The target was an antitoxin from Frigoribacterium, possibly just one domain of it.

Target sequence: MSKKIDAALKTLVKALEHHGEVMGDRPLSAKKAGRATERVRQAAAEYTLVVADKTGQPNPFVDFLDPETVRSLRGERDAIAAKKGTGSTEPSSSS

Starting minibinder: LSKVSILKIYIMMVFQQVLEILKGGSPNPKEYDILKKEAKKRIDSSKYSDSGLDKLIDDNVDFLIDKLKNAGVTNTKFLKKNIIKTLKKLEKQI

Here is the predicted structure of the unmutated complex.
């Protein structure tokens, strides 16, 4: 195994373990959850890049939906909001 | 994990992406939180064997598309096609 792949994998595993611990906290700290999430995202990105560099293999954590589908969903959301006409981007009830 | 269990995870991950996009800036974001819970319950309770993976995809996508129509989404034929394509690509990775 590449030393760079192994190091990036260890960082990702550590970030995931920490994330799991934070998500188990009661009460859940939004600030800690945000930091733990960002740490996982950064470690996953690094792992993806190192694997691609060393092996030519694709990102195992790819976005699922293609860009055209994402654009269509955003357009539908905006069209629904325009029809509503009240509160524009703010809901009338809490979410 | 069985192939069914893995595919259920992928279905839920894709559905969450769809619903989060629609929720963002929506005048009724709570509607999409309710749909997420409903979808998870349906997916979790689905009883399919490893030979029924395509039916697991099709049945749950039909459920989502019906709910999106009721929420005011109109481009449902395009969305159904692309969501199924995405899930079948993920199925091949199992």
């Amino acid at each position: 195994m590449s030393k760079k792949i192994d190091a990036a994998l260890k960082t990702l595993v550590k970030a995931l373990e920490h994330h799991g611990e934070v998500m188990g906290d009661r009460p859940l700290s939004a600030k800690k959850a945000g930091r733990a999430t960002e740490r996982v995202r950064q470690a996953a990105a690094e792992y993806t890049l190192v694997v691609a560099d060393k092996t030519g293999q694709p990102n195992p954590f790819v976005d699922f939906l293609d860009p055209e589908t994402v654009r269509s969903l955003r357009g539908e959301r905006d069209a629904i909001a325009a029809k509503k006409g009240t509160g524009s981007t703010e809901p009338s009830s809490s979410s | 994990l069985s192939k069914v269990s893995i595919l259920k995870i992928y279905i839920m991950m894709v559905f969450q992406q769809v619903l989060e996009i629609l929720k963002g800036g929506s005048p009724n974001p709570k509607e999409y939180d309710i749909l997420k819970k409903e979808a998870k319950k349906r997916i979790d309770s689905s009883k399919y064997s490893d030979s029924g993976l395509d039916k697991l995809i099709d049945d749950n996508v039909d459920f989502l598309i019906d709910k999106l129509k009721n929420a005011g989404v109109t481009n449902t034929k395009f969305l159904k096609k692309n969501i199924i394509k995405t899930l079948k690509k993920l199925e091949k990775q199992i």

Nothing was measured in a lab: the structures and the effect of each replacement were all computed predictions.

## Round 1: M13E

M13E in the binder produced tighter predicted binding than the starting design. Met13, on helix 1, had rested against target Phe64. Glu13 kept that contact, reached target Ala45 and Leu49, and hydrogen-bonded to target Thr48 and Asn59. The gain probably came from a carboxylate suited to those polar partners, carried on a stem that could still lie against the aromatic ring. This became the baseline.

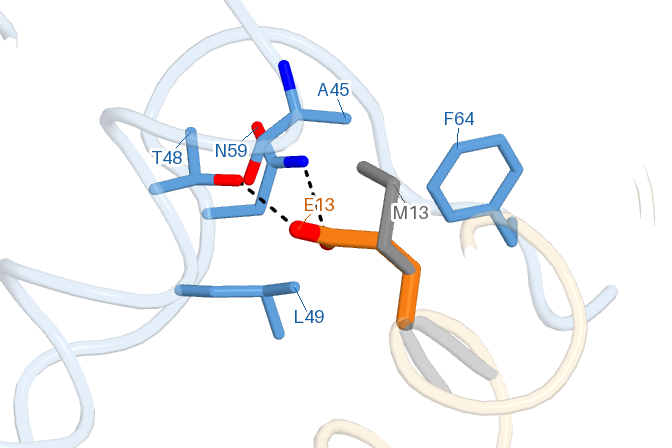
M13E with the old binder laid onto the new pose, showing the old side chain in gray, the new in orange, and target Ala45, Thr48, Leu49, Asn59 and Phe64 in blue. Here and below, any dashes link polar atoms that lie close in one sampled model; only those that persist from model to model count as bonds in the text.

## Round 2: E20W and F78L

With E20W and F78L, predicted binding stayed about level with the baseline. Binder Glu20 had grazed target Gly56, whereas Trp20 lay along Gly56, Gln57 and Pro58. On binder helix 4, Phe78 had covered target Glu68, Thr69 and Ser72, but the smaller Leu78 only brushed Ser72. A gain and a loss may have cancelled, and neither replacement was kept.

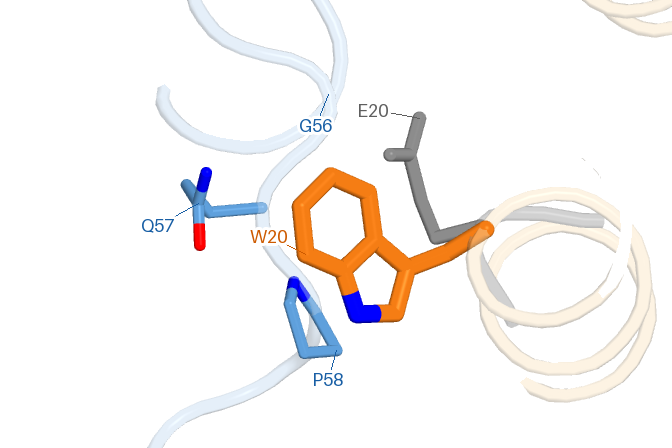
E20W beside target Gly56, Gln57 and Pro58.

## Round 3: Y32F

Y32F gave a binder predicted to be on par with the baseline. Tyr32, on binder helix 2, had only skimmed target Ile80, and Phe32 had no consistent partner. The hydroxyl apparently mattered little here, and tyrosine stayed.

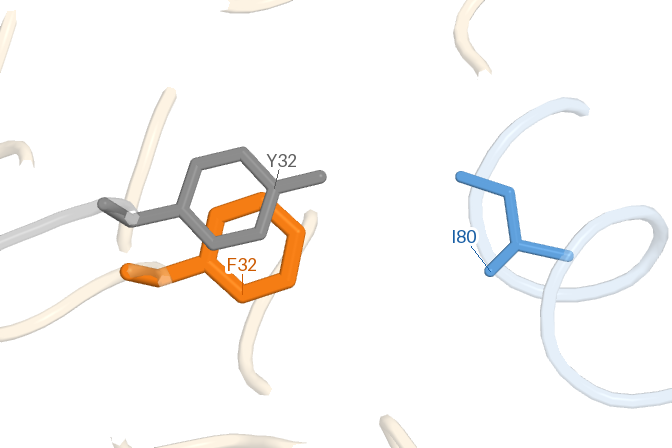
Y32F with target Ile80.

## Round 4: N75D and L90V

N75D and L90V, compared with the baseline, produced roughly equivalent modelled binding. In a binder loop, Asp75 retained the backbone hydrogen bond to target Glu76, but lost asparagine's bond to target Ser72 and put a like charge near Glu76. Binder Val90 still met target Phe64, as leucine had. The less favorable loop chemistry seemed tolerated in this pair, which was not carried forward.

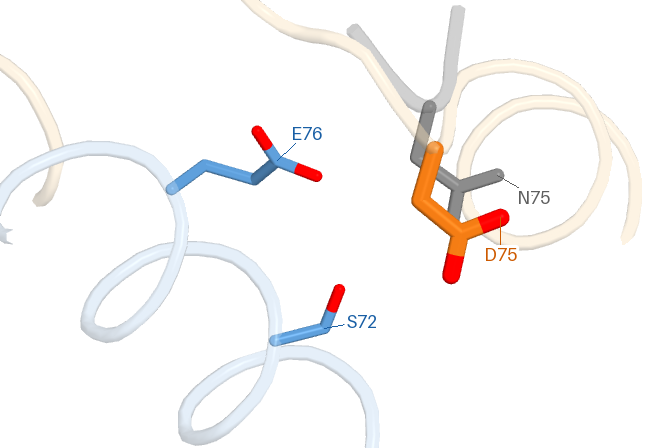
N75D with target Ser72 and Glu76.

## Round 5: Q16I and V18W

With Q16I and V18W, both on binder helix 1, predicted binding went up. Gln16 had touched target Ala52, and Ile16 added Asp53. Val18 had sat against target Leu65 and Leu73, while Trp18 spanned Thr69 and Leu73. Both replacements offered more nonpolar surface to bury, a plausible source of the gain, though this round could not apportion the credit. Both entered the baseline.

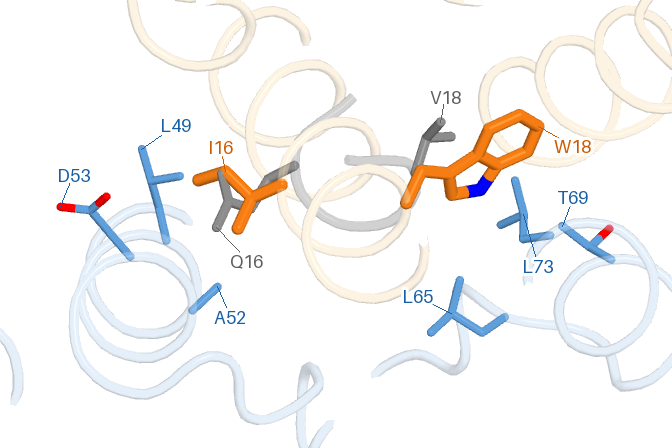
Q16I and V18W among target Leu49, Ala52, Asp53, Leu65, Thr69 and Leu73.

## Round 6: N28D

N28D left the binder's expected affinity about on par with the baseline. Binder loop residue Asn28 had no regular contact, and Asp28 only grazed target Lys84. Opposite charges meeting so loosely may gain little when water competes for both. Asn28 was retained.

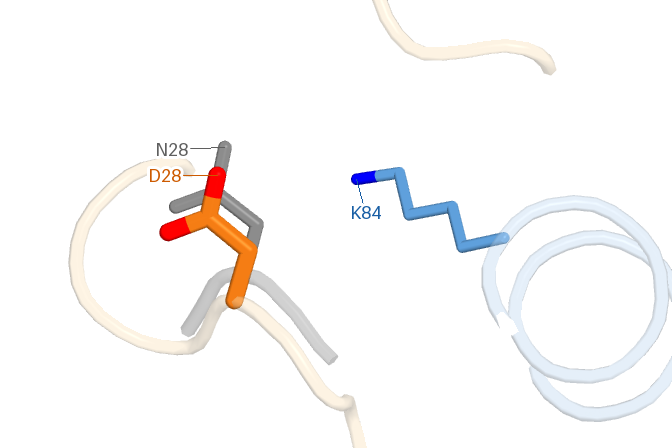
N28D with target Lys84.

## Round 7: E13L

E13L in the binder produced much looser predicted binding than the baseline. Glu13 had hydrogen-bonded to target Thr48 and Asn59 while lying against Leu49 and Phe64. With leucine, the binder could not be placed reliably. Leucine's side chain cannot make those bonds, suggesting that nonpolar contact alone was insufficient. Glu13 stayed.

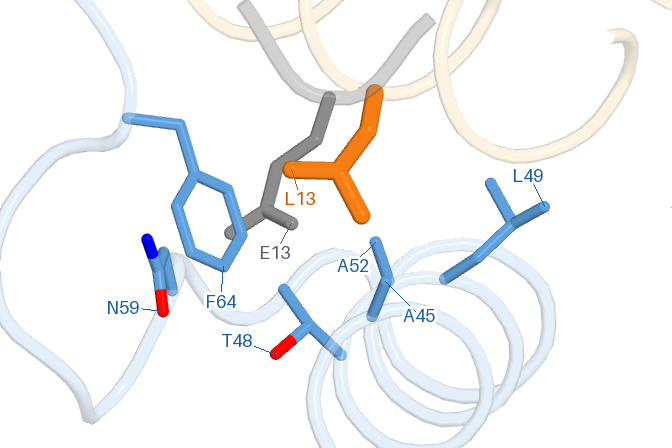
E13L near target Thr48, Leu49, Asn59 and Phe64.

## Round 8: Y10L and V73L

With Y10L and V73L, predicted binding fell sharply. Binder Tyr10 had leaned on target Ala45 and Phe64, but Leu10 scarcely reached Phe64. Binder Leu73 kept valine's contact with target Glu76 and added Ile80. Losing the aromatic ring on helix 1 seemed the likelier cause, although neither replacement was tested alone. Both were dropped.

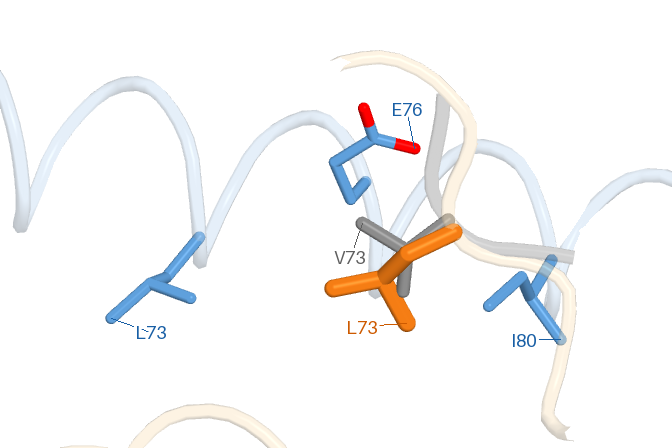
The binder's V73L beside target Leu73, Glu76 and Ile80.

## Round 9: W18A

W18A gave what was predicted to be a far poorer binder than the baseline. Trp18 had covered target Thr69 and Leu73, whereas Ala18 made only glancing contact with target Leu65 and Leu73. Binder Glu13 and Ile16 also lost some packing, while Tyr10 picked up target Glu38, Arg41 and Gln42. The large ring may therefore have helped seat the whole helix, and it was retained.

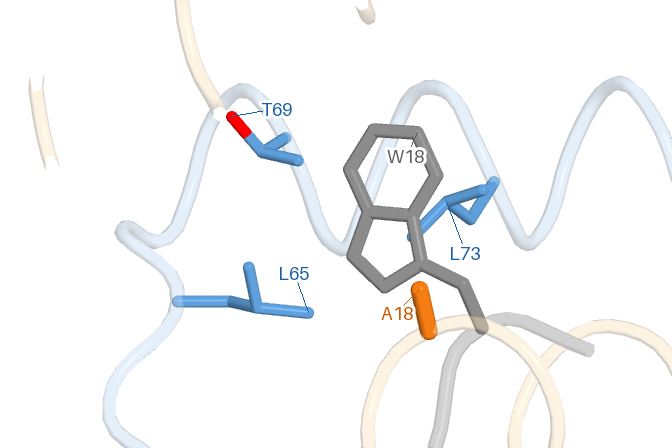
W18A with target Leu65, Thr69 and Leu73.

## Round 10: E13W and I21V

E13W and I21V produced far weaker modelled binding than the baseline. No dependable arrangement of the complex emerged. Tryptophan removed the binder carboxylate that had bonded to target Thr48 and Asn59, and valine shortened a side chain that had touched target Leu65, Val70, Leu73 and Arg74. Either could have contributed, and neither was kept.

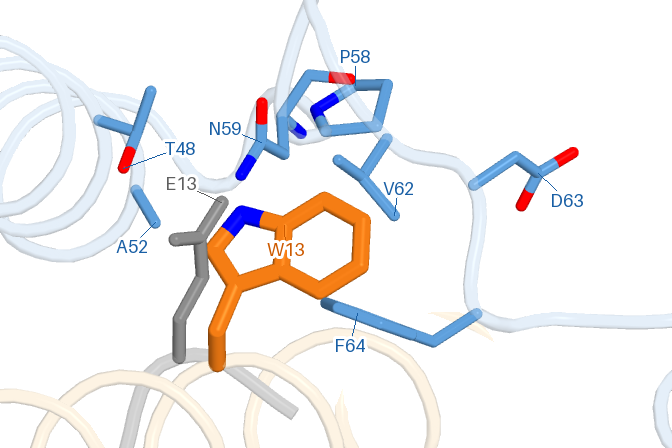
E13W near target Thr48, Pro58, Asn59 and Phe64.

## Round 11: E31K and L90D

With E31K and L90D, predicted binding dropped steeply, and the binder's placement became uncertain. Binder Glu31 had formed a salt bridge with target Lys84, which lysine would be expected to repel. Binder Leu90 had rested on target Phe64, an unpromising neighbor for a charged aspartate. The two effects could not be separated, and the baseline stood.

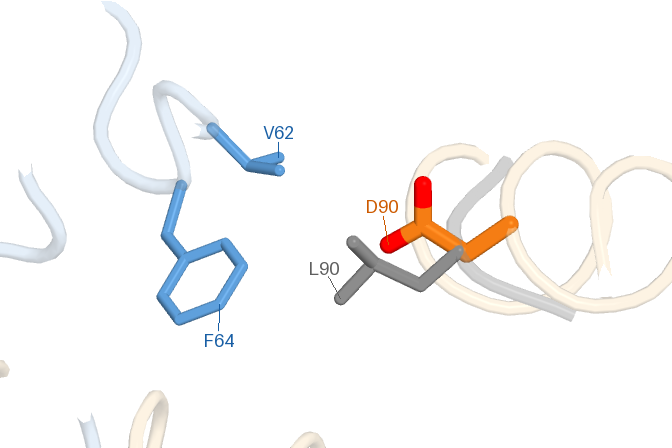
L90D with target Val62 and Phe64, the variant laid onto the baseline's pose.

## Round 12: E13M

E13M made for a much poorer predicted binder than the baseline. Restoring the original methionine removed the group that bonded to target Thr48 and Asn59, and left no trustworthy pose. The starting design had docked with Met13, so the surrounding sequence apparently mattered, but both comparisons favored glutamate, which stayed.

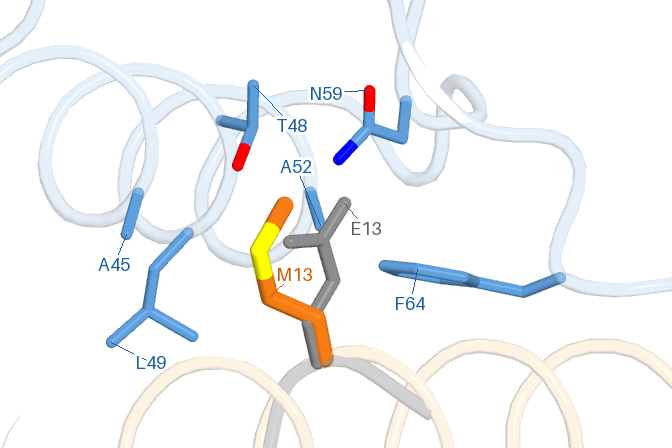
E13M laid onto the baseline's pose, near target Thr48, Leu49, Asn59 and Phe64.

## Round 13: Q17E

Q17E in the binder, compared with the baseline, produced tighter predicted binding. Gln17 had touched only target Leu65. Glu17 lay against target Pro58, Phe64 and Leu65 and hydrogen-bonded to the backbone of Asn59. A carboxylate readily accepts bonds from backbone NH groups, which may explain its fit to this loop.

Elsewhere, binder Ser5 gained a hydrogen bond to target Gln42, while the salt bridge from binder Glu31 to target Lys84 disappeared, so that bridge was apparently dispensable here. Q17E joined the baseline.

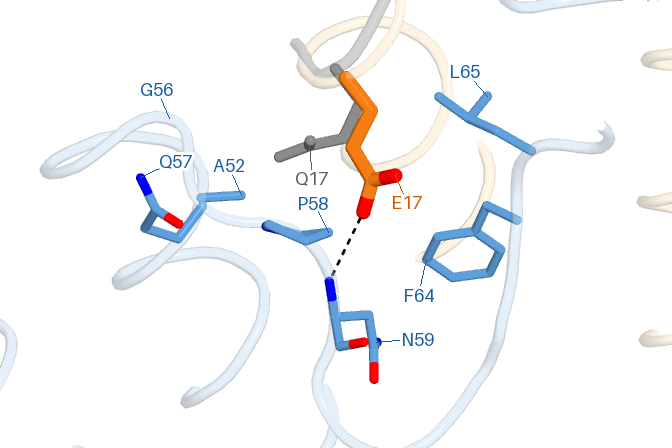
Q17E with target Pro58, Asn59, Phe64 and Leu65.

## Round 14: L79H

With L79H, predicted binding went far down. Leu79, on binder helix 4, had rested against target Leu73, and His79 touched both that residue and Ser72. A polar imidazole was probably a poorer match for the target's leucine, despite the extra contact. Binder Glu17 also ended up near the like-charged target Asp63. Leu79 was kept.

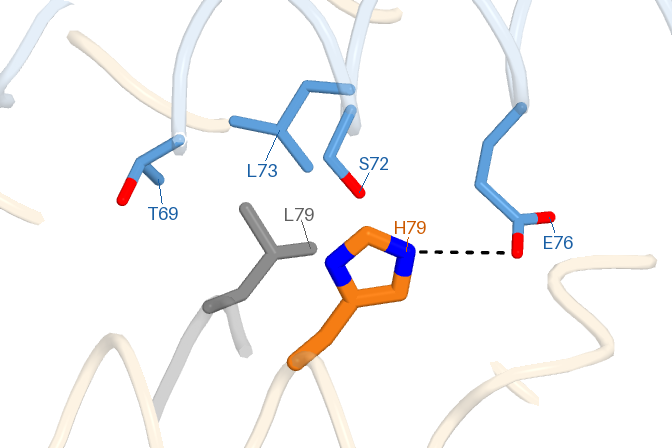
L79H with target Thr69, Ser72, Leu73 and Glu76.

## Round 15: N28D

N28D, tried on the current baseline, gave a far poorer predicted binder. Binder Asn28 still had no lasting target contact, and the variant could not be positioned with confidence, so contacts did not explain the result. The same replacement had been neutral in round 6, before Q17E, suggesting that tolerance depended on the background. It was discarded.

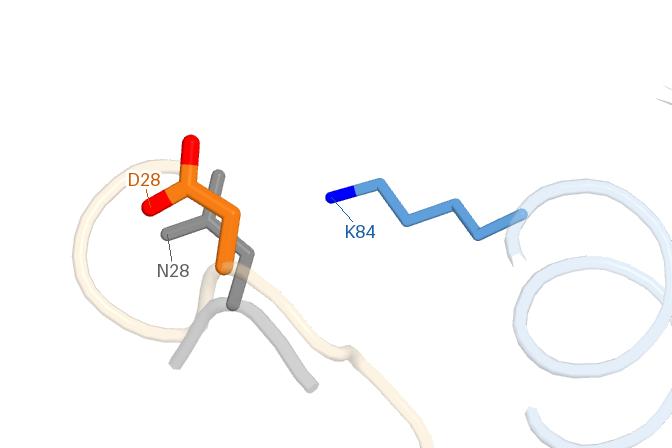
N28D with target Lys84, the variant laid onto the baseline's pose.

## Round 16: E13H

E13H in the binder produced much looser computed binding than the baseline, with no reliable pose. Histidine can form hydrogen bonds, but presumably lacked the geometry or charge that suited glutamate to target Thr48 and Asn59. Polarity alone did not seem enough, and Glu13 remained.

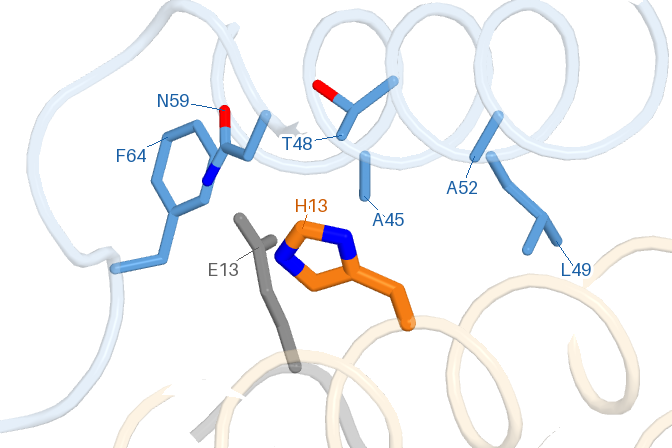
E13H near target Thr48, Leu49, Asn59 and Phe64.

## Round 17: A71H

With A71H, predicted binding fell heavily. On binder helix 3, alanine and histidine alike only brushed target Ile80, so local contacts offered no explanation. Farther away, binder Ser5 and Ile6 lost their respective contacts with target Gln42 and Arg41, perhaps because the bulkier residue shifted how the binder sat. Ala71 stayed.

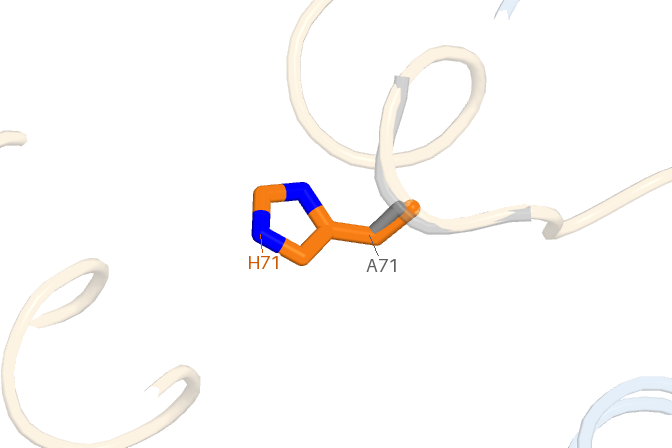
A71H with the old binder laid onto the new pose and no target residue near enough to draw.

## Round 18: K37L

K37L gave a binder predicted to be poorer than the baseline. Neither Lys37 nor Leu37, on binder helix 2, held a contact with the target. However, neighboring Lys36 lost its hydrogen bond to the backbone of target Asp53, and binder Ser5 and Ile6 lost target Gln42 and Arg41. The effect was probably indirect, and the replacement was dropped.

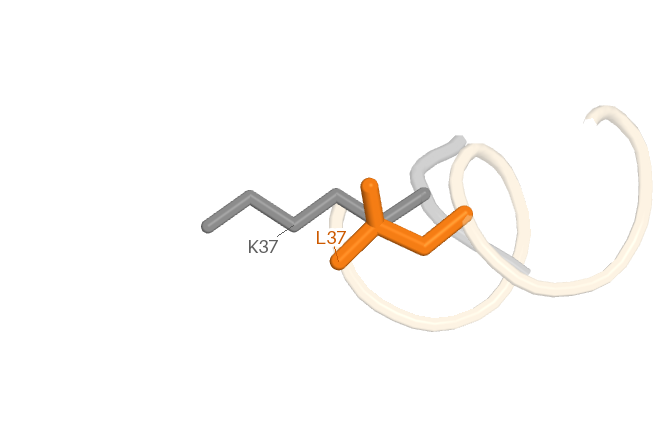
K37L, with no target residue near enough to draw.

## What the predictions favored

The best design came from round 13 and carried M13E, Q16I, Q17E and V18W. Its predicted binding was far better than the starting design's, and its interface was modelled with confidence.

Final sequence: LSKVSILKIYIMEVFIEWLEILKGGSPNPKEYDILKKEAKKRIDSSKYSDSGLDKLIDDNVDFLIDKLKNAGVTNTKFLKKNIIKTLKKLEKQI

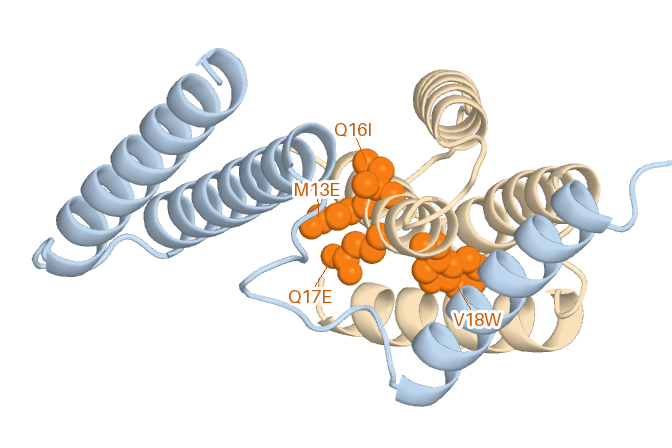
The final complex, with the target pale blue, the binder pale orange and side chains that differ from the start as orange spheres.

Binder helix 1 carried most of the interface. The predictions favored glutamate at binder position 13, bonding to target Thr48 and Asn59, and at 17, bonding to the Asn59 backbone. They also favored a large aromatic residue at 18 against target Leu65, Thr69 and Leu73. Binder Ile16 accompanied a gain but was never tested alone.

Around these, binder Tyr10, Val14 and Leu90 supplied nonpolar surface for target Phe64, as binder Ile21, Leu22 and Leu79 did for target Leu73. Binder Thr74 and Asn75 hydrogen-bonded to target Glu76, and binder Lys36 paired with target Asp53, though the need for those bonds went untested.

The predictions argued against leucine, methionine or histidine at binder position 13, alanine at 18 and histidine at 79. Y10L with V73L, E13W with I21V, and E31K with L90D were disfavored as pairs. Even binder positions 28, 37 and 71, with little or no target contact, were best left as asparagine, lysine and alanine among the options tried.